# Fitting a helical minibinder to a bacterial VOC domain protein

A phenylalanine on a beta strand, bordered by loops rich in proline, marks this site on a bacterial VOC domain-containing protein. The binder is a 63-residue miniprotein that meets it with two helices.

Target sequence: MTTIPAVLGLHHFAWRCRNAEETRHFYEDILGLPLTHVIRLDRVPSTGEHCPYVHLFFELADGSNIAFFDLGDNTAALPSPNTPPWVNHIAFRLATLGELDSMKQRLVQHDIQVLGITNHEFVRSIYFFDPNGLRLEFTVVVANAETLEGYKMRARGTLDAWTADQKKAAPETRPV

Starting binder: SKEEKIELKKKQARGYIAYLEEVKEDYRKMYENGDISLEEFEELVGFTNAAIKIMLRFLAALN

Co-folded model of the target and the binder:
């Protein structure tokens, strides 16, 4: 009996914010995610370094959290300079297209620039930035269960074909 | 040093802004070629400008 223990879900995602109250206003007041936990320490536990910080937790309906560190230096995380801006993001799920439209309207009413609604084969989405430059998405799954199962059945084959194609393209140019 | 780390972050942020300006130029060419509508062009540029604005605030905070 060698089963891998079940991973029960996402507990939280943690990122860096430049200002805790600015971030609280965005996530709690605008997005409606309640602030449910704040850790405040003066020293980094693993190193003993004196670095006062707060660690904020904003709760989603399923009990998971998006979380932030404010390190007291008015500095947010720097986006990856080698990655196109459409790659790294966090997607939150909404239940219905009506809810997606309502959230878009709310973001626009708060002067937040929104890209979308975008039409992907299995979802409909909007994209925007939080005040720290973190790219966010609200998405609604529109594919039915049969379609989603089909993706599952084909997933390994699609990846294997990609892997094979990358090997043919230029072995000498692969990173060492 | 602390100063060297700050200058590296500034260089990276400026590079990212320059990349985003190139992305906007690509959208302009797509619009001129008829590949996207005026509405699509304005939405894409607006979203890219929001990212640039955030990076400019990041640069201003680095001192």
């Amino acid at each position: 009996m060698t089963t891998i223990p079940a991973v029960l879900g996402l507990h939280h995602f943690a990122w860096r914010c430049r200002n805790a109250e600015e971030t609280r206003h965005f996530y709690e007041d605008i997005l409606g995610l309640p602030l449910t936990h704040v850790i405040r320490l003066d020293r980094v536990p693993s190193t003993g370094e004196h670095c006062p910080y707060v660690h904020l937790f904003f709760e989603l309906a399923d009990g998971s959290n998006i979380a932030f560190f404010d390190l007291g230096d008015n500095t947010a995380a720097l986006p990856s300079p080698n990655t196109p801006p459409w790659v790294n993001h966090i997607a939150f799920r909404l239940a219905t297209l009506g809810e997606l439209d309502s959230m878009k309207q709310r973001l626009v009413q708060h002067d937040i620039q929104v890209l979308g609604i975008t039409n992907h084969e299995f979802v409909r989405s909007i994209y925007f930035f939080d005040p720290n430059g973190l790219r966010l998405e609200f998405t609604v799954v529109v594919a039915n269960a049969e379609t989603l199962e089909g993706y599952k059945m084909r997933a390994r084959g699609t990846l294997d074909a990609w892997t094979a194609d990358q090997k043919k393209a230029a072995p000498e140019t692969r990173p060492v | 040093s602390k100063e060297e780390k700050i200058e590296l972050k500034k260089k990276q942020a400026r590079g990212y802004i320059a990349y985003l300006e190139e992305v906007k130029e690509d959208y302009r060419k797509m619009y001129e070629n008829g590949d996207i509508s005026l509405e699509e062009f304005e939405e894409l540029v607006g979203f890219t400008n929001a990212a640039i604005k955030i990076m400019l605030r990041f640069l201003a905070a680095l001192n």

That phenylalanine is the target's Phe129. Binder helix 2 lies across it, while helix 1 follows the target loop from Leu78 to Pro85. Every structure here is predicted, and every verdict on binding comes from scoring those modelled interfaces rather than from measurement. Each variant is made from, and compared with, the working design, meaning the best one so far.

## The rim and the face of helix 2

Q: What happens when binder Lys9 goes to Ala in helix 1 and Glu43 to Gln in helix 2?

A: Predicted affinity is about the same, and neither substitution is kept. Lys9 starts near the target's like-charged Arg16, while Glu43 rests against target Leu115 and hydrogen-bonds to the Gly116 backbone. The variant cannot be placed reliably on the target, so the fate of these interactions is unknown.

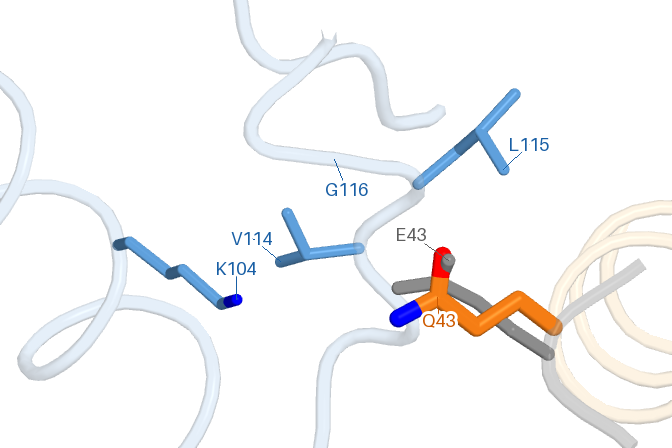
Binder Glu43 to Gln, with the old side chain gray, the new one orange, and target Lys104, Val114, Leu115 and Gly116 blue. In every panel, a dashed line is a polar contact in that particular model; only those that persist from model to model count as bonds in the text.

Q: How does binder Met55 to Glu, in helix 2, fare?

A: It is predicted to bind worse, so Met55 stays. The methionine lies against target Pro79. The variant's binding geometry is uncertain, but a carboxylate is plausibly a poor partner for a nonpolar proline ring.

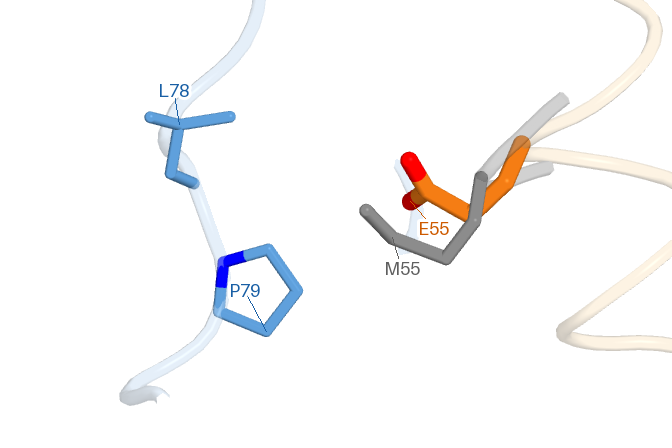
Binder Met55 to Glu beside target Leu78 and Pro79.

Q: What does binder Ala61 to Asp do near the end of helix 2?

A: The score is essentially unchanged, and Ala61 remains. Alanine only grazes target Asn74, whereas aspartate forms a salt bridge with target Arg18. Binder Lys9 also ceases to sit near target Arg16. An ion pair at the rim may barely repay the cost of displacing water from its charges.

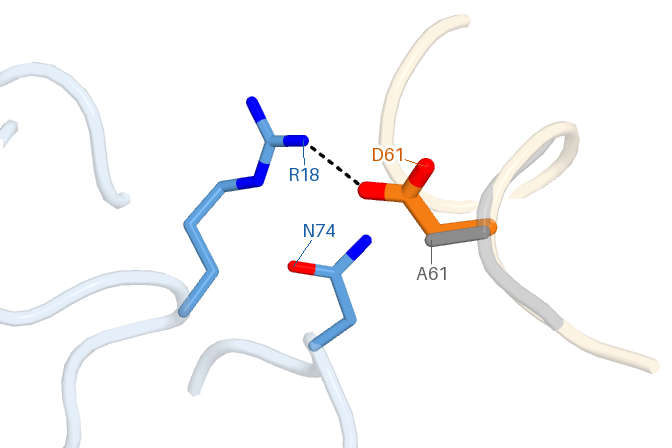
Binder Ala61 to Asp with target Arg18 and Asn74.

Q: What follows from binder Ile54 to Thr with Phe58 to Val, both in helix 2?

A: This variant is expected to be a weaker binder and is set aside. Ile54 covers target Phe129 and Gly133, and Phe58 leans on target Thr75 and Leu78. Both replacements are smaller, so lost packing is a reasonable guess, but there is no dependable model of the complex and neither can be blamed alone.

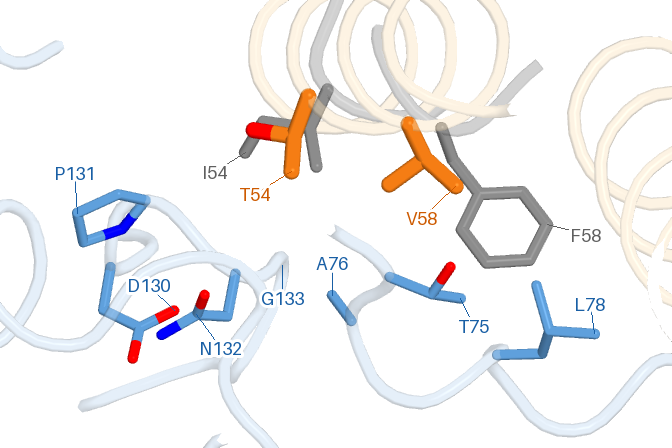
Binder Ile54 to Thr and Phe58 to Val near target Thr75, Leu78 and Asp130 through Gly133.

Q: How does helix 2 respond to binder Gly46 to Ala with Phe58 to His?

A: Predicted affinity is far higher, and both substitutions enter the working design. Ala46 just brushes target Gln113, as glycine did. His58 retains the contact with target Leu78, exchanges Thr75 for Ala76 and Asn132, and hydrogen-bonds to the Asn132 backbone. A ring with polar nitrogens may suit this loop's exposed backbone, while alanine generally steadies a helix better than glycine. Their shares of the gain cannot be separated.

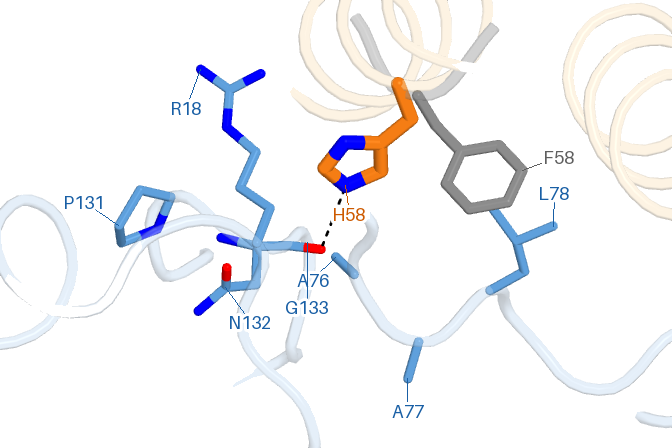
Binder Phe58 to His among target Arg18, Ala76, Leu78, Pro131 and Asn132.

Q: What is the effect of binder Ala51 to Leu, midway along helix 2?

A: The variant is superior by the score, and Leu51 is carried forward. Alanine meets only target Phe129, while leucine also reaches Gly133. Glycine has no side chain, so it probably leaves space that leucine can fill. Nearby, binder His58 moves its hydrogen bond to the target's Pro131 backbone and leaves Ala76, and binder Phe47 loses target Arg135.

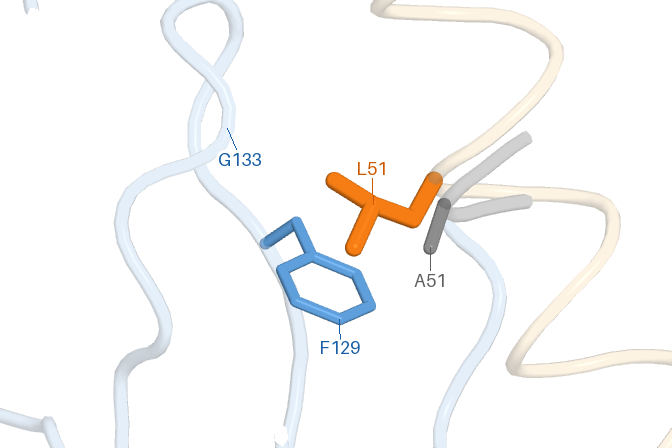
Binder Ala51 to Leu with target Phe129 and Gly133.

## The proline loop, the strands and their margins

Q: What comes of binder Tyr19 to Arg in helix 1 with Ala50 to Leu in helix 2?

A: The pair is predicted to bind far worse and is dropped. Tyr19 sits against target Pro85, and Ala50 against target Gln113. Arginine may forfeit a favorable pairing of aromatic ring and proline, or leucine may crowd a close approach. With no trustworthy placement of the variant, both remain conjectures.

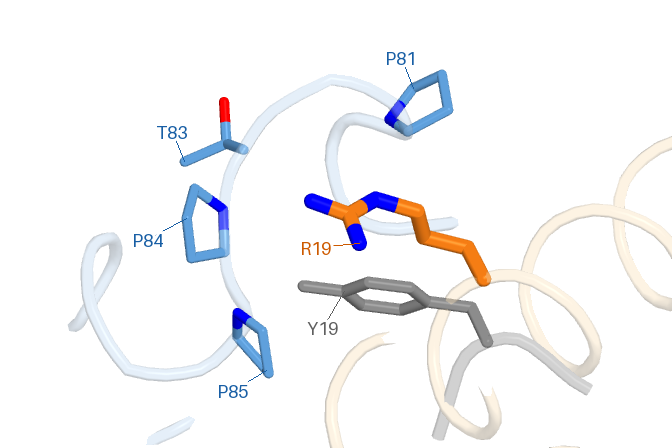
Binder Tyr19 to Arg beside target Pro81, Thr83, Pro84 and Pro85.

Q: How do binder Phe47 to Met and Arg57 to Tyr perform together in helix 2?

A: They score about level with the working design and are not adopted. Met47 keeps the ring's contacts with target Leu115, Tyr127, Phe128 and Phe129 and adds Gln113 and Val114. Tyr57 finds no lasting partner, giving up arginine's salt bridge to target Glu22 along with its proximity to like-charged target Arg18. Binder Glu43 also loses its hydrogen bond. Gains and losses may cancel.

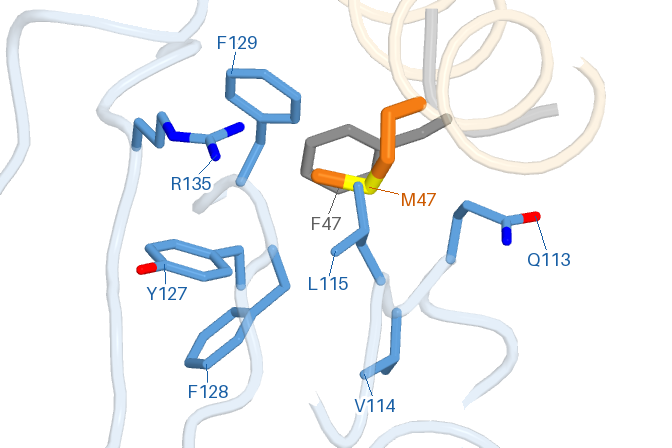
Binder Phe47 to Met facing target Gln113 through Leu115 and Tyr127 through Phe129.

Q: What if binder Leu44 goes to Val and Ile54 to Val, both in helix 2?

A: Predicted affinity is lower, so both original residues stay. Position 44 loses only a faint contact with target Leu115. Val54 merely skims target Asp130 through Gly133, where isoleucine sits firmly on Phe129 and Gly133. The shorter reach at 54 is the likelier cause, although it is not tested alone.

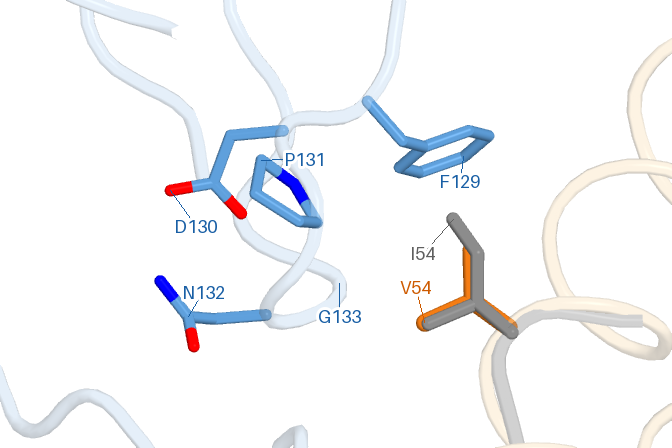
Binder Ile54 to Val with target Phe129 through Gly133.

Q: What does binder Glu40 to Asp do at the start of helix 2?

A: Expected binding hardly changes, and Glu40 is retained. Neither side chain holds a contact with the target, and the charge is preserved.

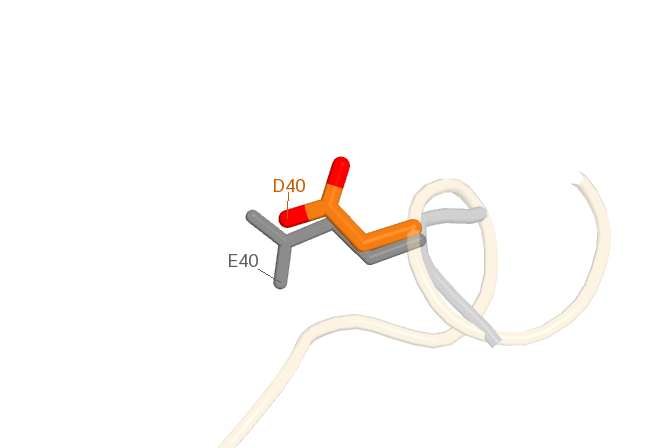
Binder Glu40 to Asp, with no target residue near enough to be drawn.

Q: How does binder Gln12 to Phe, in helix 1, turn out?

A: It is inferior by the score and is discarded. Glutamine contacts target Leu78, and phenylalanine extends this to Pro79 and Pro81. However, binder Lys9 loses the salt bridge to target Asp73 that it has in the working design, along with its hydrogen bond and packing at Thr75. These losses may outweigh both the ring's contacts and those gained by binder Arg57 and His58.

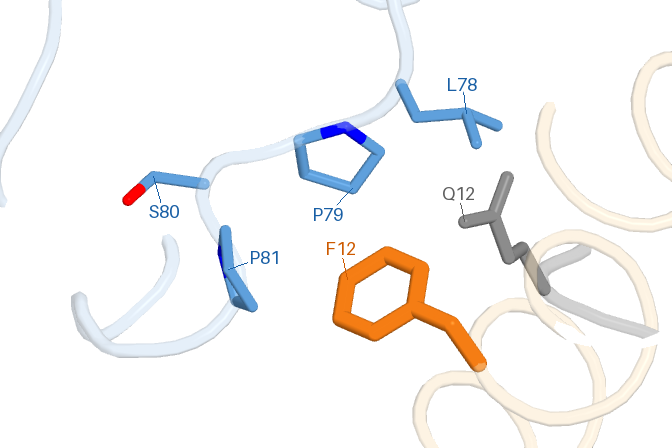
Binder Gln12 to Phe along target Leu78, Pro79, Ser80 and Pro81.

Q: What results from binder Ala13 to Ile in helix 1 with Phe47 to Met in helix 2?

A: This variant is expected to be a stronger binder and becomes the working design. Ile13 lightly touches target Leu78, where alanine had no stable contact, and Met47 again adds target Gln113 and Val114. Binder Tyr16, Ala46 and Ala61 settle against target Leu78, Gln113 and Arg18, respectively. Flexible methionine may follow this surface better than a rigid ring. Its earlier pairing with Tyr57 was neutral, though, so Ile13 or the retained Arg57 could matter too.

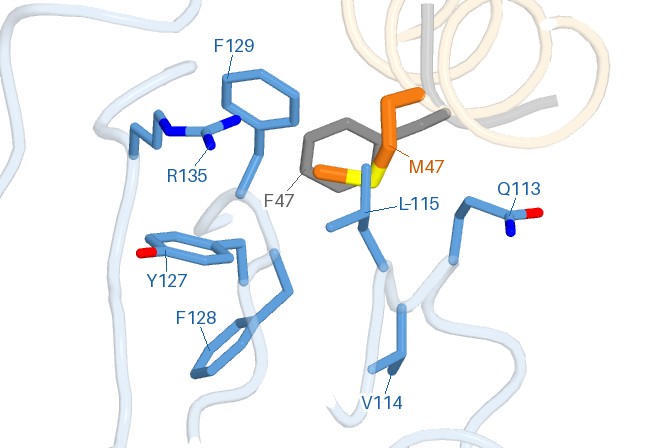
Binder Phe47 to Met with target Gln113, Val114, Leu115, Tyr127, Phe128 and Phe129.

## Where both helices meet the target

Q: What is the outcome of binder Tyr16 to Ile in helix 1 with Met55 to Arg in helix 2?

A: Predicted affinity is much lower, and neither is kept. Tyr16 spans target Leu78, Pro79 and Pro81, whereas isoleucine reaches only Pro79. Arg55 replaces methionine's Pro79 contact with hydrogen bonds to the target backbone at Ala77 and Asn132, and binder Ile54 loses target Gly133. The new bonds apparently cannot make up for reduced nonpolar coverage and a charge brought into the interface.

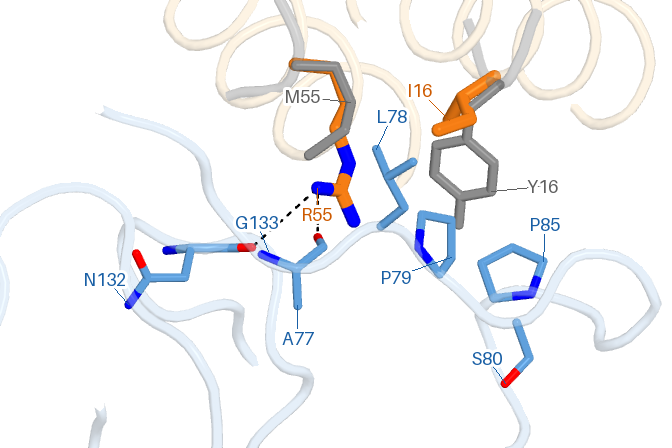
Binder Tyr16 to Ile and Met55 to Arg near target Ala77, Leu78, Pro79 and Asn132.

Q: How does binder Tyr19 to Ile in helix 1 fare with Leu51 to Asp in helix 2?

A: The combination is far inferior by the score and is rejected. Ile19 only skirts target Pro81 and Pro85, and binder Tyr16 shifts from target Leu78 and Pro81 toward Pro85. Asp51 still meets target Phe129 but loses Gly133. Burying a carboxylate against an aromatic ring is probably costly, though the missing tyrosine may contribute.

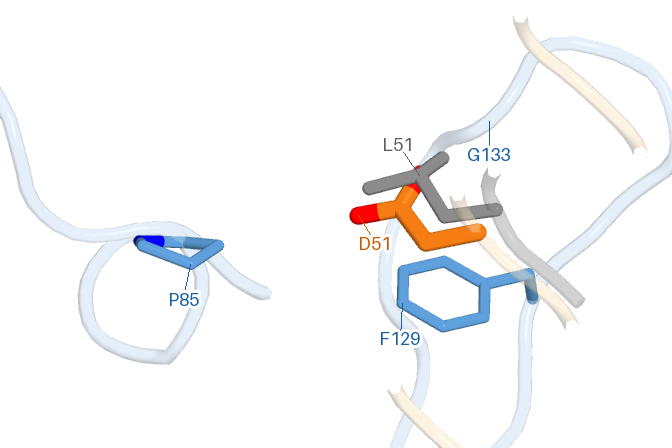
Binder Leu51 to Asp with target Pro85, Phe129 and Gly133.

Q: What happens with binder Lys9 to Gln in helix 1 and Met47 to Phe in helix 2?

A: The variant is predicted to bind worse, so the working design stands. Gln9 escapes the like charge of target Arg16 but loses the salt bridge to Asp73 and the hydrogen bond to Thr75. Phe47 gives up target Gln113 and Val114. Either loss could explain the decline, which occurs even though binder Glu43 and Arg57 regain polar contacts.

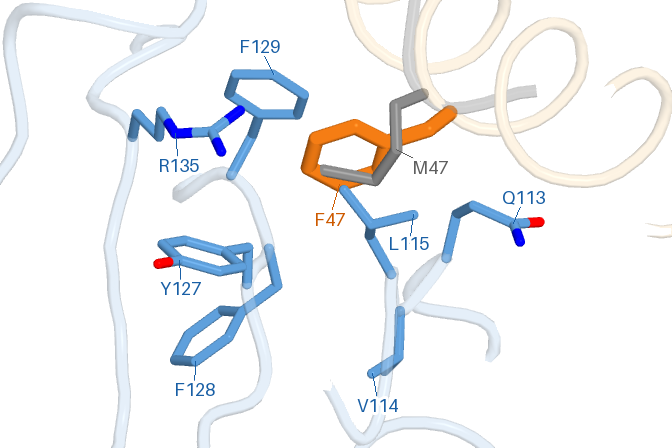
Binder Met47 to Phe opposite target Gln113 through Leu115 and Tyr127 through Phe129.

## The surface around target Phe129

Q: What does binder Met47 to Tyr do on its own?

A: A weaker binder is expected, and Met47 stays. Tyrosine hydrogen-bonds to target Arg135 and keeps Leu115, Tyr127 and Phe129, but loses Gln113, Val114 and Phe128. Binder Ala46 also loosens from target Gln113. A broad, close fit seems to be worth more here than the added hydrogen bond.

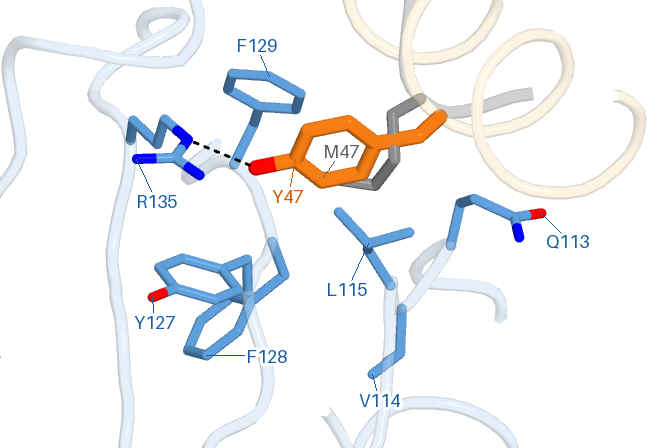
Binder Met47 to Tyr near target Gln113, Leu115, Tyr127, Phe129 and Arg135.

Q: What is the effect of binder Leu51 to Lys, in the middle of helix 2?

A: Predicted affinity is far lower, and Leu51 is retained. Lysine still lies against target Phe129 and Gly133 and adds a hydrogen bond to the Gly133 backbone, while binder Tyr16 loses target Leu78 and Pro81. The likely cost is stripping water from a charged group, which would fit the Asp51 variant as well.

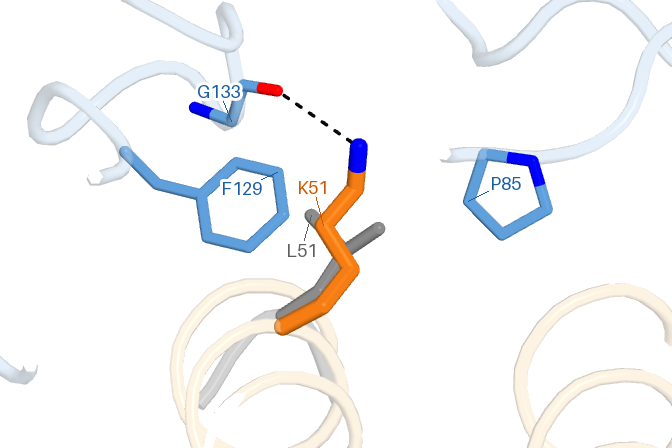
Binder Leu51 to Lys beside target Pro85, Phe129 and Gly133.

## The whole interface

The best design overall carries Ala13 to Ile, Gly46 to Ala, Phe47 to Met, Ala51 to Leu and Phe58 to His. It is predicted to bind far better than the start, and its interface is modelled with confidence.

Final binder: SKEEKIELKKKQIRGYIAYLEEVKEDYRKMYENGDISLEEFEELVAMTNALIKIMLRHLAALN

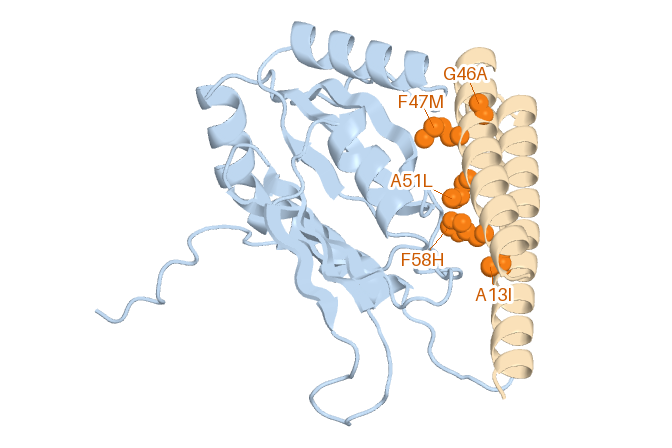
The final complex, with the target pale blue, the binder pale orange and side chains that differ from the start as orange spheres.

The predictions favor a nonpolar stripe on binder helix 2 over target Phe129: flexible methionine at 47, leucine at 51 and, less certainly, isoleucine at 54. Single substitutions support leucine over alanine or lysine at 51, and methionine over tyrosine at 47. Beside this stripe, binder Met55 covers target Pro79, and binder His58 offers a hydrogen bond to the target backbone at Pro131. The support for His58, Ala46 and Ile13 comes only from paired substitutions.

On binder helix 1, the predictions favor tyrosines at 16 and 19 against the target's prolines, and probably Lys9 within reach of target Asp73 and Thr75, although none of these is varied alone. They argue against charges at binder positions 51 and 55, a shorter side chain at 54, and phenylalanine at 12. An extra hydrogen bond or salt bridge is not enough by itself to raise predicted affinity, particularly when it comes at the expense of nonpolar packing.